# A nanobody against Gloeothece SepF

A tryptophan on a β-strand is the most distinctive residue of this site on SepF, a cell division protein from Gloeothece. Nonpolar strand residues lie around it, with a helix and a charged loop nearby. Nothing here was measured: every structure and every effect on binding is a computed prediction.

Target sequence: MRATQSELSVFYLSHLEEVTEVIDILRERQTVIVNLEQLNLAKTQRVIDWISGCTQAIDGQIIWLGERSFMFAPCTVKVIADESKRSYISPRVKVS

Starting nanobody: EVQLVESGGGLVQAGGSLRLSCVASGITLSDYAMAWYRQPPGNERDWVATILLRTTAYADSVKGRFTVSRDNAKNTLYLQMNSLEPEDTATYYCWDDRNKIWGQGTLVTVSS

In silico complex, binder last:
């Protein structure tokens, strides 16, 4: 195992309790992808707000991958996406 | 027939406002993610705004001037465009992420 190798974790969330594991990964400045398709609409909104707040607190990045999938990355990770095709890339989720 | 139809485009002077609508027929609009894109004359299609449930995100160039919203009861997506600038001139398209379909486009022209 390389000491500097970045890790990427992928979660398919079915219960809100699982969000704490995602937050722990973000606190360690690692990248995570989450899928929220198994959550109802209210829980989906809560998870988006929760993880986005944590990501913003570490000056991280929030990338919507389409459907109900999101990438949350720390600022130390350079995310490269093909924005000319369909990508939605947001460094911050705006709450209105 | 399944389609998305944008409307509300037109000619407006700089500083003006327009409200675009995107209405679906033959399908129910996505209940989680929809977006607006625009294609300026001679350029590629650029992302403008996304609505995901109640969460919204905007391209830096429109932030503070444009507001995306939707009315699920009317099966309609909206884009309120304020303080329009000539650089906002483009054909505007709605995108439904669930069904992977584009609307036909509505032309917005902003004169100086």

Residues are numbered sequentially along each chain, without an antibody numbering scheme. At the start, the binder's A33, T50, L52 and D97 surrounded the tryptophan, target W64. Binder residues 53 to 55 lay along the target helix, and the binder's K100 formed a salt bridge with target E67. Each mutant was made from the running best and compared with it.

## CDR2, facing the target's strands and helix

The first mutant carried T56E, replacing a binder threonine that only grazed target S96. Predicted binding was unchanged, and the starting design remained the running best. The pose shifted and the glutamate found no lasting partner, which suggests that its charge had little to act on.

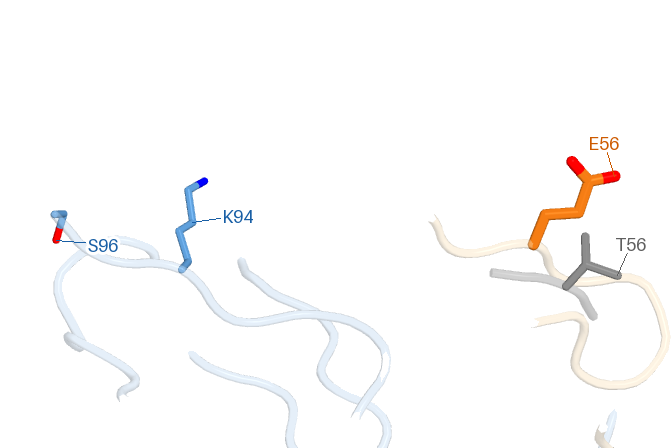
T56E near target K94 and S96, with the old side chain in gray, the new one in orange and target residues in blue. Each close-up shows one of several predicted models, with close polar atoms joined by dashes; some don't hold up in repeat predictions, and the text doesn't count them.

A57F put an aromatic ring in place of a binder alanine with no stable target contact. The mutant came out level in the prediction and was not kept. The ring rested against target I62, W64 and F70, but the pose moved, separating binder Y32 from target E67 and binder L52 from target W64. The gains and losses may have cancelled.

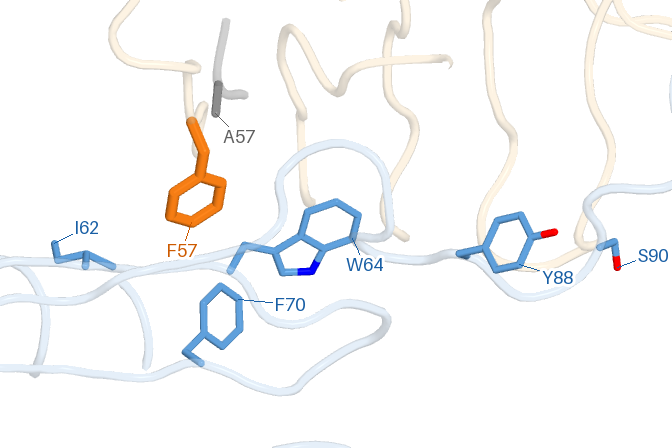
A57F with target I62, W64 and F70.

L53I changed the branching of a binder leucine that lay against L41, T44 and Q45 of the target helix. Computed binding stayed about the same, so the leucine was retained. Isoleucine reached the same residues in a shifted pose, and either aliphatic shape seemed to suit this surface.

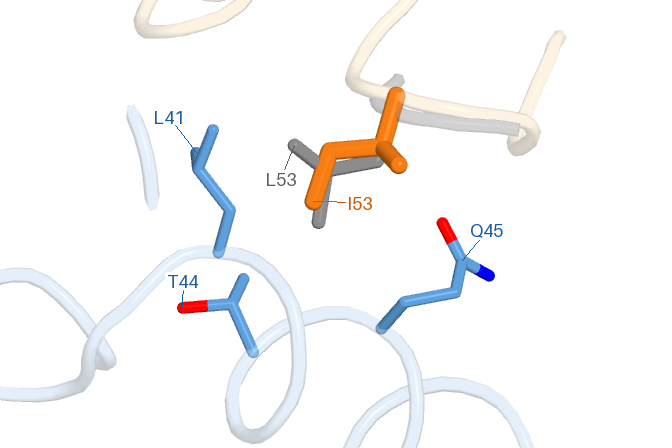
L53I beside target L41, T44 and Q45.

T56S removed a methyl group from the binder threonine that brushed target S96. Predicted affinity fell, and the replacement was dropped. No reliable pose emerged. The threonine's faint contact does not explain the loss, especially as glutamate had been tolerated.

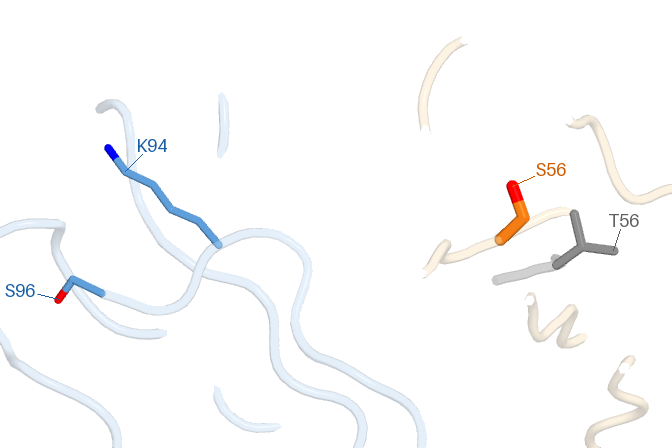
T56S near target K94 and S96.

With A57L, the binder alanine that lacked a steady partner became a leucine. Predicted affinity rose, and this mutant became the running best. Leucine covered target I62, W64 and F70. As the pose adjusted, binder A35 met target W64, and the framework's E44 hydrogen-bonded to target S84, while binder Y32 and L52 lost the same contacts as in A57F. Burying this nonpolar patch probably helped, and the smaller, more flexible leucine may have allowed a better overall fit than phenylalanine.

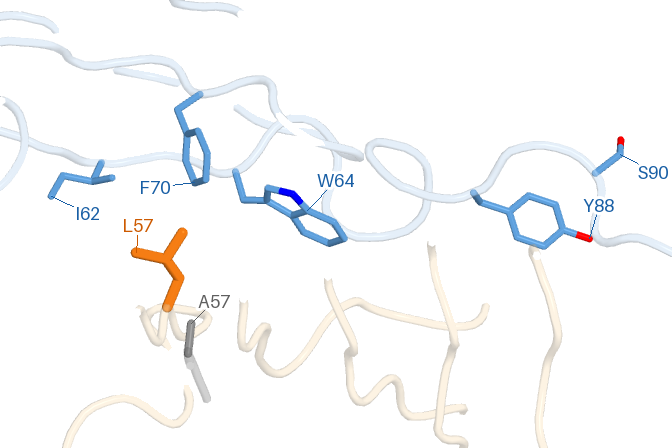
A57L with target I62, W64 and F70.

L53H was then tried on that design, where the binder's L53 touched target T44 and Q45. This mutant came out behind in the prediction and was set aside. In a shifted pose, histidine touched target L41 and Q45 but not T44. A flat, polar ring probably suited the helix surface less well than leucine or isoleucine.

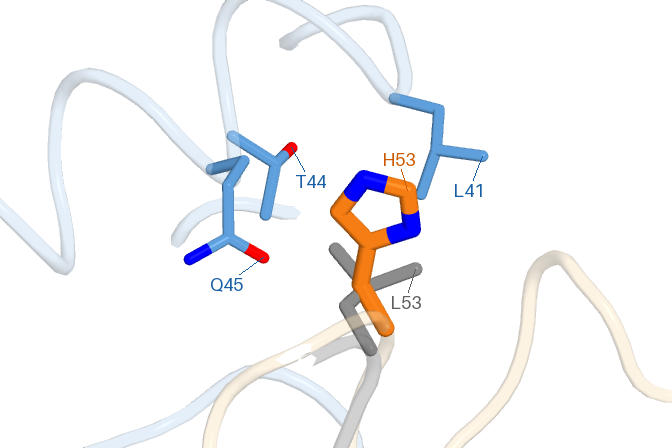
L53H beside target L41, T44 and Q45.

## The CDRs around the target's W64 and E67

D97E lengthened a CDR3 aspartate that lay against target W64 and E67 and hydrogen-bonded to the E67 backbone. Computed binding went down, so the aspartate stayed. Glutamate preserved the hydrogen bond and also reached target G66, but brought its negative charge close to that of E67. Elsewhere, binder Y32 met target R68, and binder E44 lost hold of target S84. Repulsion caused by the longer reach is a plausible reason for the decline.

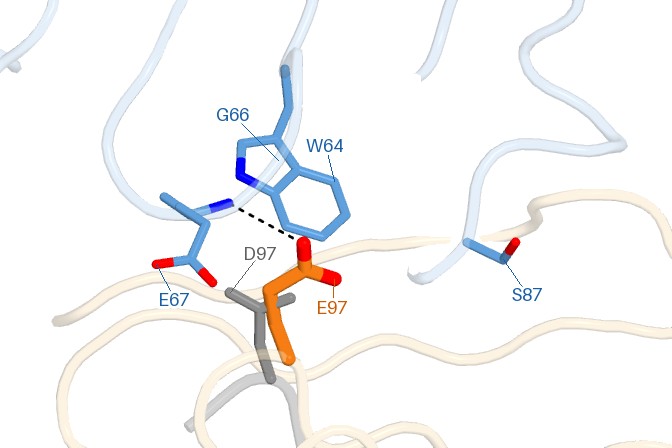
D97E with target W64, G66 and E67.

L52V shortened a CDR2 leucine in contact with target I48 and F70. The prediction showed no real change, and the running best stood. Valine touched target W64 and F70 in a shifted pose. Binder Y32 gained contact with target L41 and E67, including a hydrogen bond to the E67 backbone. Meanwhile, binder D31 left target L41, A35 left W64, and E44 lost its hydrogen bond to S84. The rearrangement appeared to be an even trade.

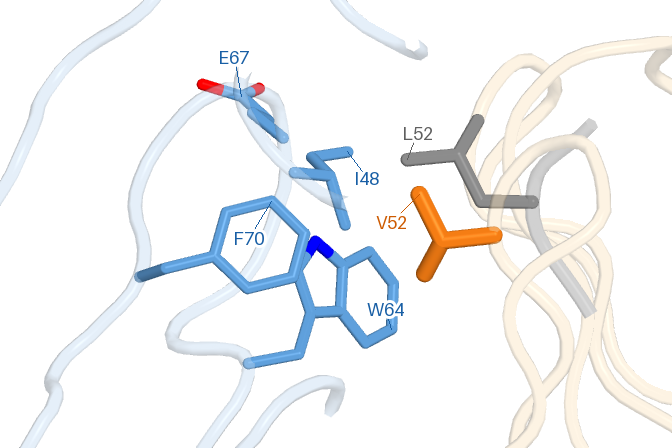
L52V among target I48, W64, E67 and F70.

A35Y greatly enlarged a binder alanine that sat against target W64. Predicted binding was unchanged, and alanine was retained. Tyrosine also touched W64, but the nanobody took up a different pose, so the result does not show that the ring fitted the original arrangement.

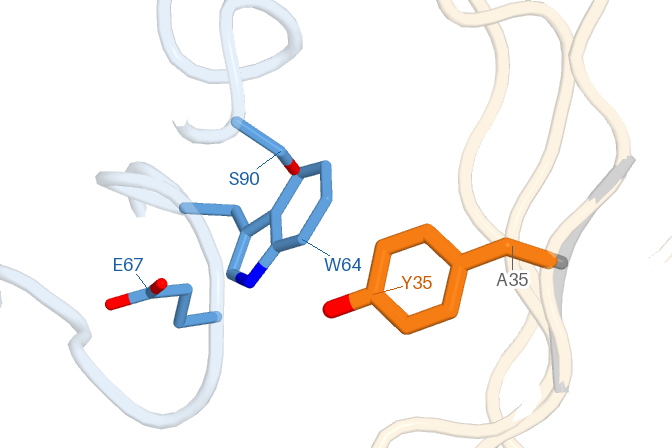
A35Y with target W64, E67 and S90, the old binder being laid onto the new pose.

One mutant combined L29S and L57A. The binder's L29, in CDR1, had no steady target contact, whereas its L57 covered target I62, W64 and F70. Predicted affinity fell sharply, and the pair was discarded. No dependable pose was found. Uncovering the nonpolar patch is a likely contributor, although the two replacements were not separated.

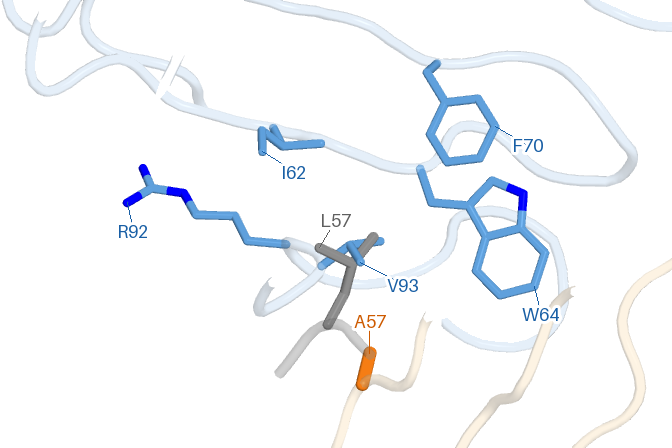
L57A with target I62, W64 and F70.

D97N swapped the carboxylate for an amide on the binder aspartate that touched target W64 and bonded to the E67 backbone. Predicted binding was greatly reduced, and the mutant, which had no credible pose, was dropped. Asparagine is almost the same size but is a weaker hydrogen-bond acceptor. Taken with D97E, this suggests that both the charge and the short reach mattered.

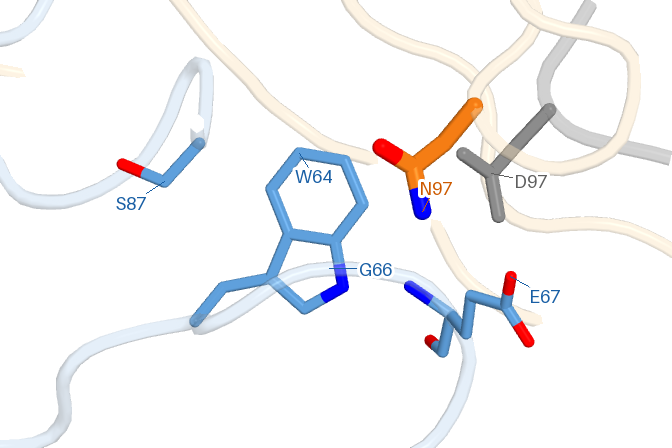
D97N with target W64, G66 and E67.

## CDR1 and its neighbors along the target's loop and helix

Y32D replaced a CDR1 tyrosine that had no steady target contact in the running best. The mutant came out ahead in the prediction and became the running best, now carrying A57L and Y32D. The aspartate formed a salt bridge with target R68. An underused ring had given way to a charge complementary to the target loop, which probably accounts for the gain.

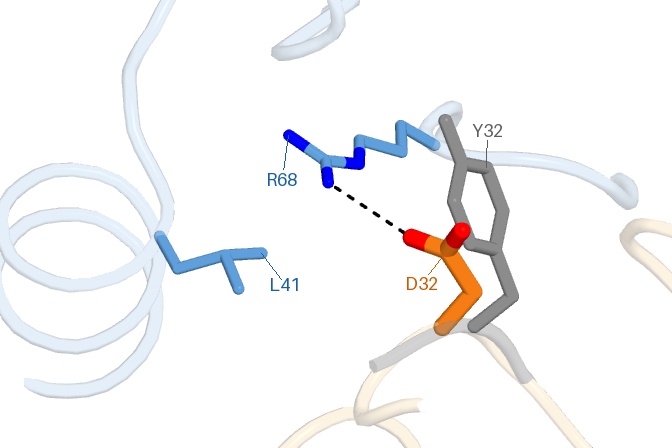
Y32D with target L41 and R68.

A35S added a hydroxyl to the binder alanine resting on target W64. Computed binding went down steeply, and the replacement was not kept. Serine hardly reached W64, the pose moved, and binder L57 came away from target I62 and F70. A hydroxyl so near the backbone may be costly to bury beside the indole. The tolerated tyrosine had offered a nonpolar ring, although in another pose.

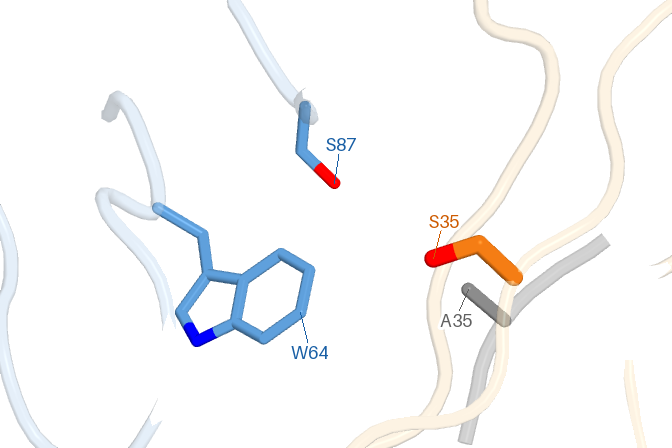
A35S with target W64 and S87.

R54K and T55R were made together in CDR2. The binder's R54 lay against target Q45 and formed a backbone hydrogen bond with it, while T55 hydrogen-bonded to Q45 and touched target I48. The pair was expected to reduce affinity greatly and was discarded. No trustworthy pose resulted. A long arginine may have been unable to reproduce the threonine's close-range bond, but the loss cannot be assigned to either replacement alone.

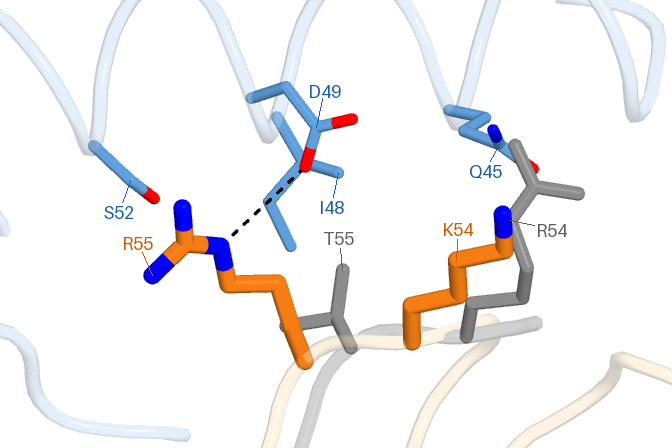
T55R and R54K beside target Q45, I48 and D49.

D97V put a nonpolar side chain in place of the binder aspartate that touched target W64 and bonded to the E67 backbone. Predicted affinity fell a long way, so the aspartate stayed again. Valine still touched W64 and E67, but the hydrogen bond was gone, and binder A33 lost contact with W64. Like the other replacements here, this pointed to a need for a short, precisely placed carboxylate.

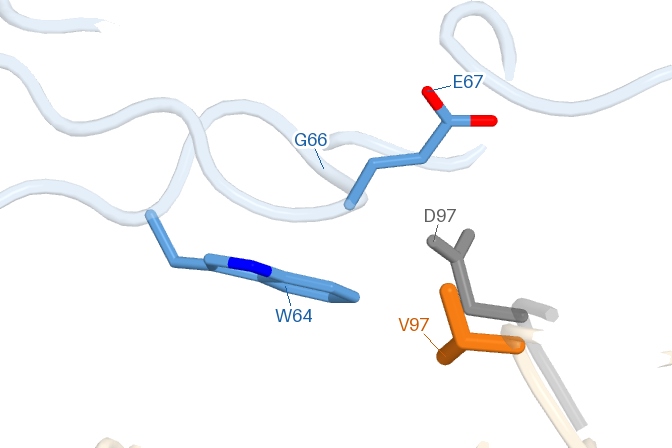
D97V with target W64, G66 and E67.

A33H introduced a ring at another binder alanine lying against target W64. This mutant came out far behind in the prediction and was set aside. No convincing pose was obtained, possibly because the space beside the tryptophan was too tight for a larger, polar side chain.

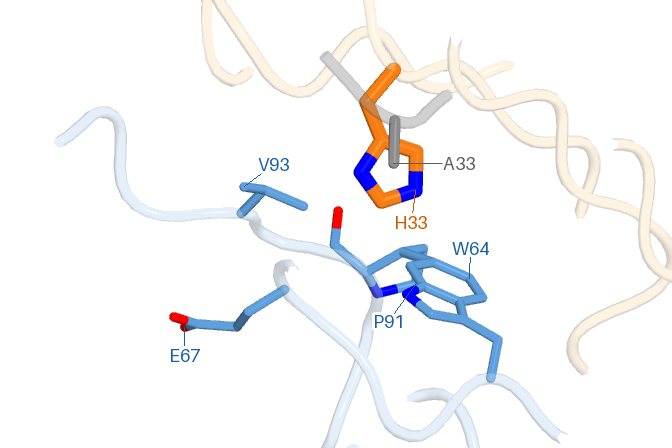
A33H with target W64, E67, P91 and V93.

## CDR1, CDR3 and CDR2 near the target's R68

L29S was paired with R98K in CDR3, and neither original binder residue had a steady target contact. Predicted binding was improved, and the double mutant became the running best. Neither new side chain held the target either. The pose shifted, however, so that binder D31 made a backbone hydrogen bond with target R68 and binder L52 settled against that arginine. The effect was probably indirect, perhaps through loop shape, and neither replacement can be credited alone. The result also made L57A the likelier cause of the earlier loss with L29S.

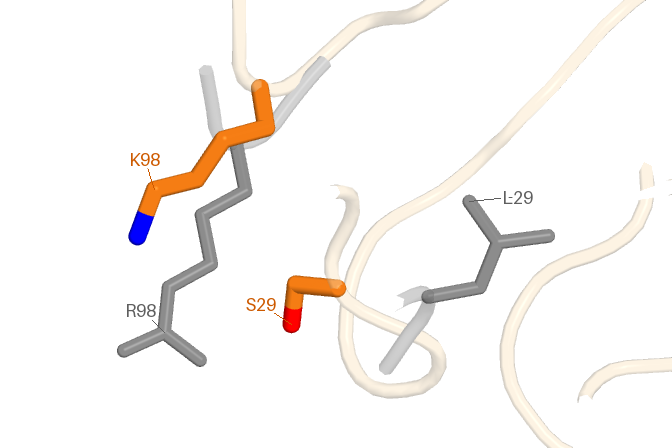
L29S and R98K, with no target residue close enough to be drawn.

L52W and R54P were combined in CDR2. The binder's L52 now touched target R68 and F70, and R54 still lay against target Q45 with its backbone hydrogen bond. Computed binding dropped heavily, and the running best was unchanged. The mutant gave no reliable pose. Tryptophan may have crowded the interface, and proline, which restricts the backbone and lacks an amide hydrogen, may have distorted the loop. Their effects could not be told apart.

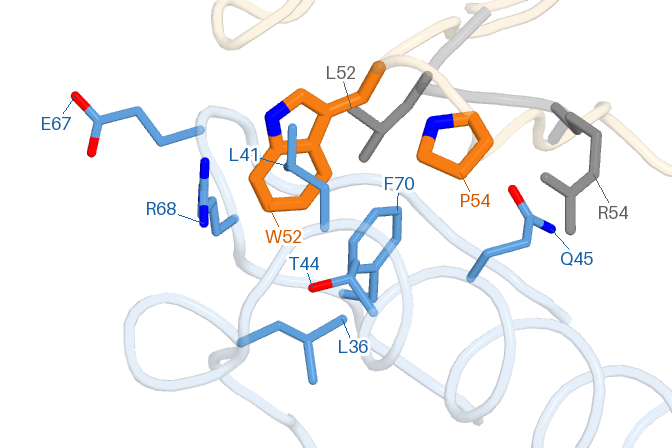
L52W and R54P with target Q45, E67, R68 and F70.

## The whole interface

The best design overall carried L29S, Y32D, A57L and R98K. Its predicted binding was far better than that of the starting nanobody, and its interface was modelled with moderate confidence.

Final sequence: EVQLVESGGGLVQAGGSLRLSCVASGITSSDDAMAWYRQPPGNERDWVATILLRTTLYADSVKGRFTVSRDNAKNTLYLQMNSLEPEDTATYYCWDDKNKIWGQGTLVTVSS

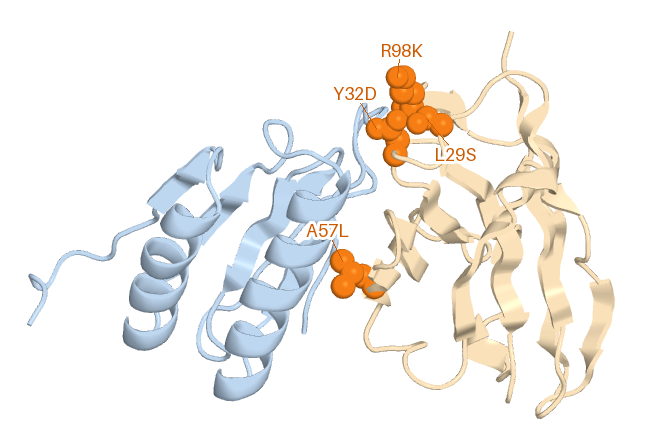
The final complex, with the target in pale blue, the binder in pale orange and side chains that differ from the start as orange spheres.

## What the predictions favor at this site

On the target's I62, W64 and F70, the predictions favored a medium-sized aliphatic side chain: leucine at binder position 57 helped, whereas phenylalanine brought no net gain. Alanines at binder positions 33 and 35 suited the surface of W64. Valine could stand in for leucine at 52.

At the target's charged loop, they favored aspartates at binder position 32, paired with R68, and at 97, bonded to the E67 backbone. Binder K100 also paired with E67 but was never varied. Along the target helix, leucine or isoleucine served at binder position 53, with R54 and T55 holding target Q45. Away from direct contact, S29 and K98 were favored as a pair.

The predictions argued against histidine at binder positions 33 or 53, serine at 35 or 56, and glutamate, asparagine or valine at 97. They also disfavored the combinations that stripped L57 back to alanine or altered R54 together with L52 or T55.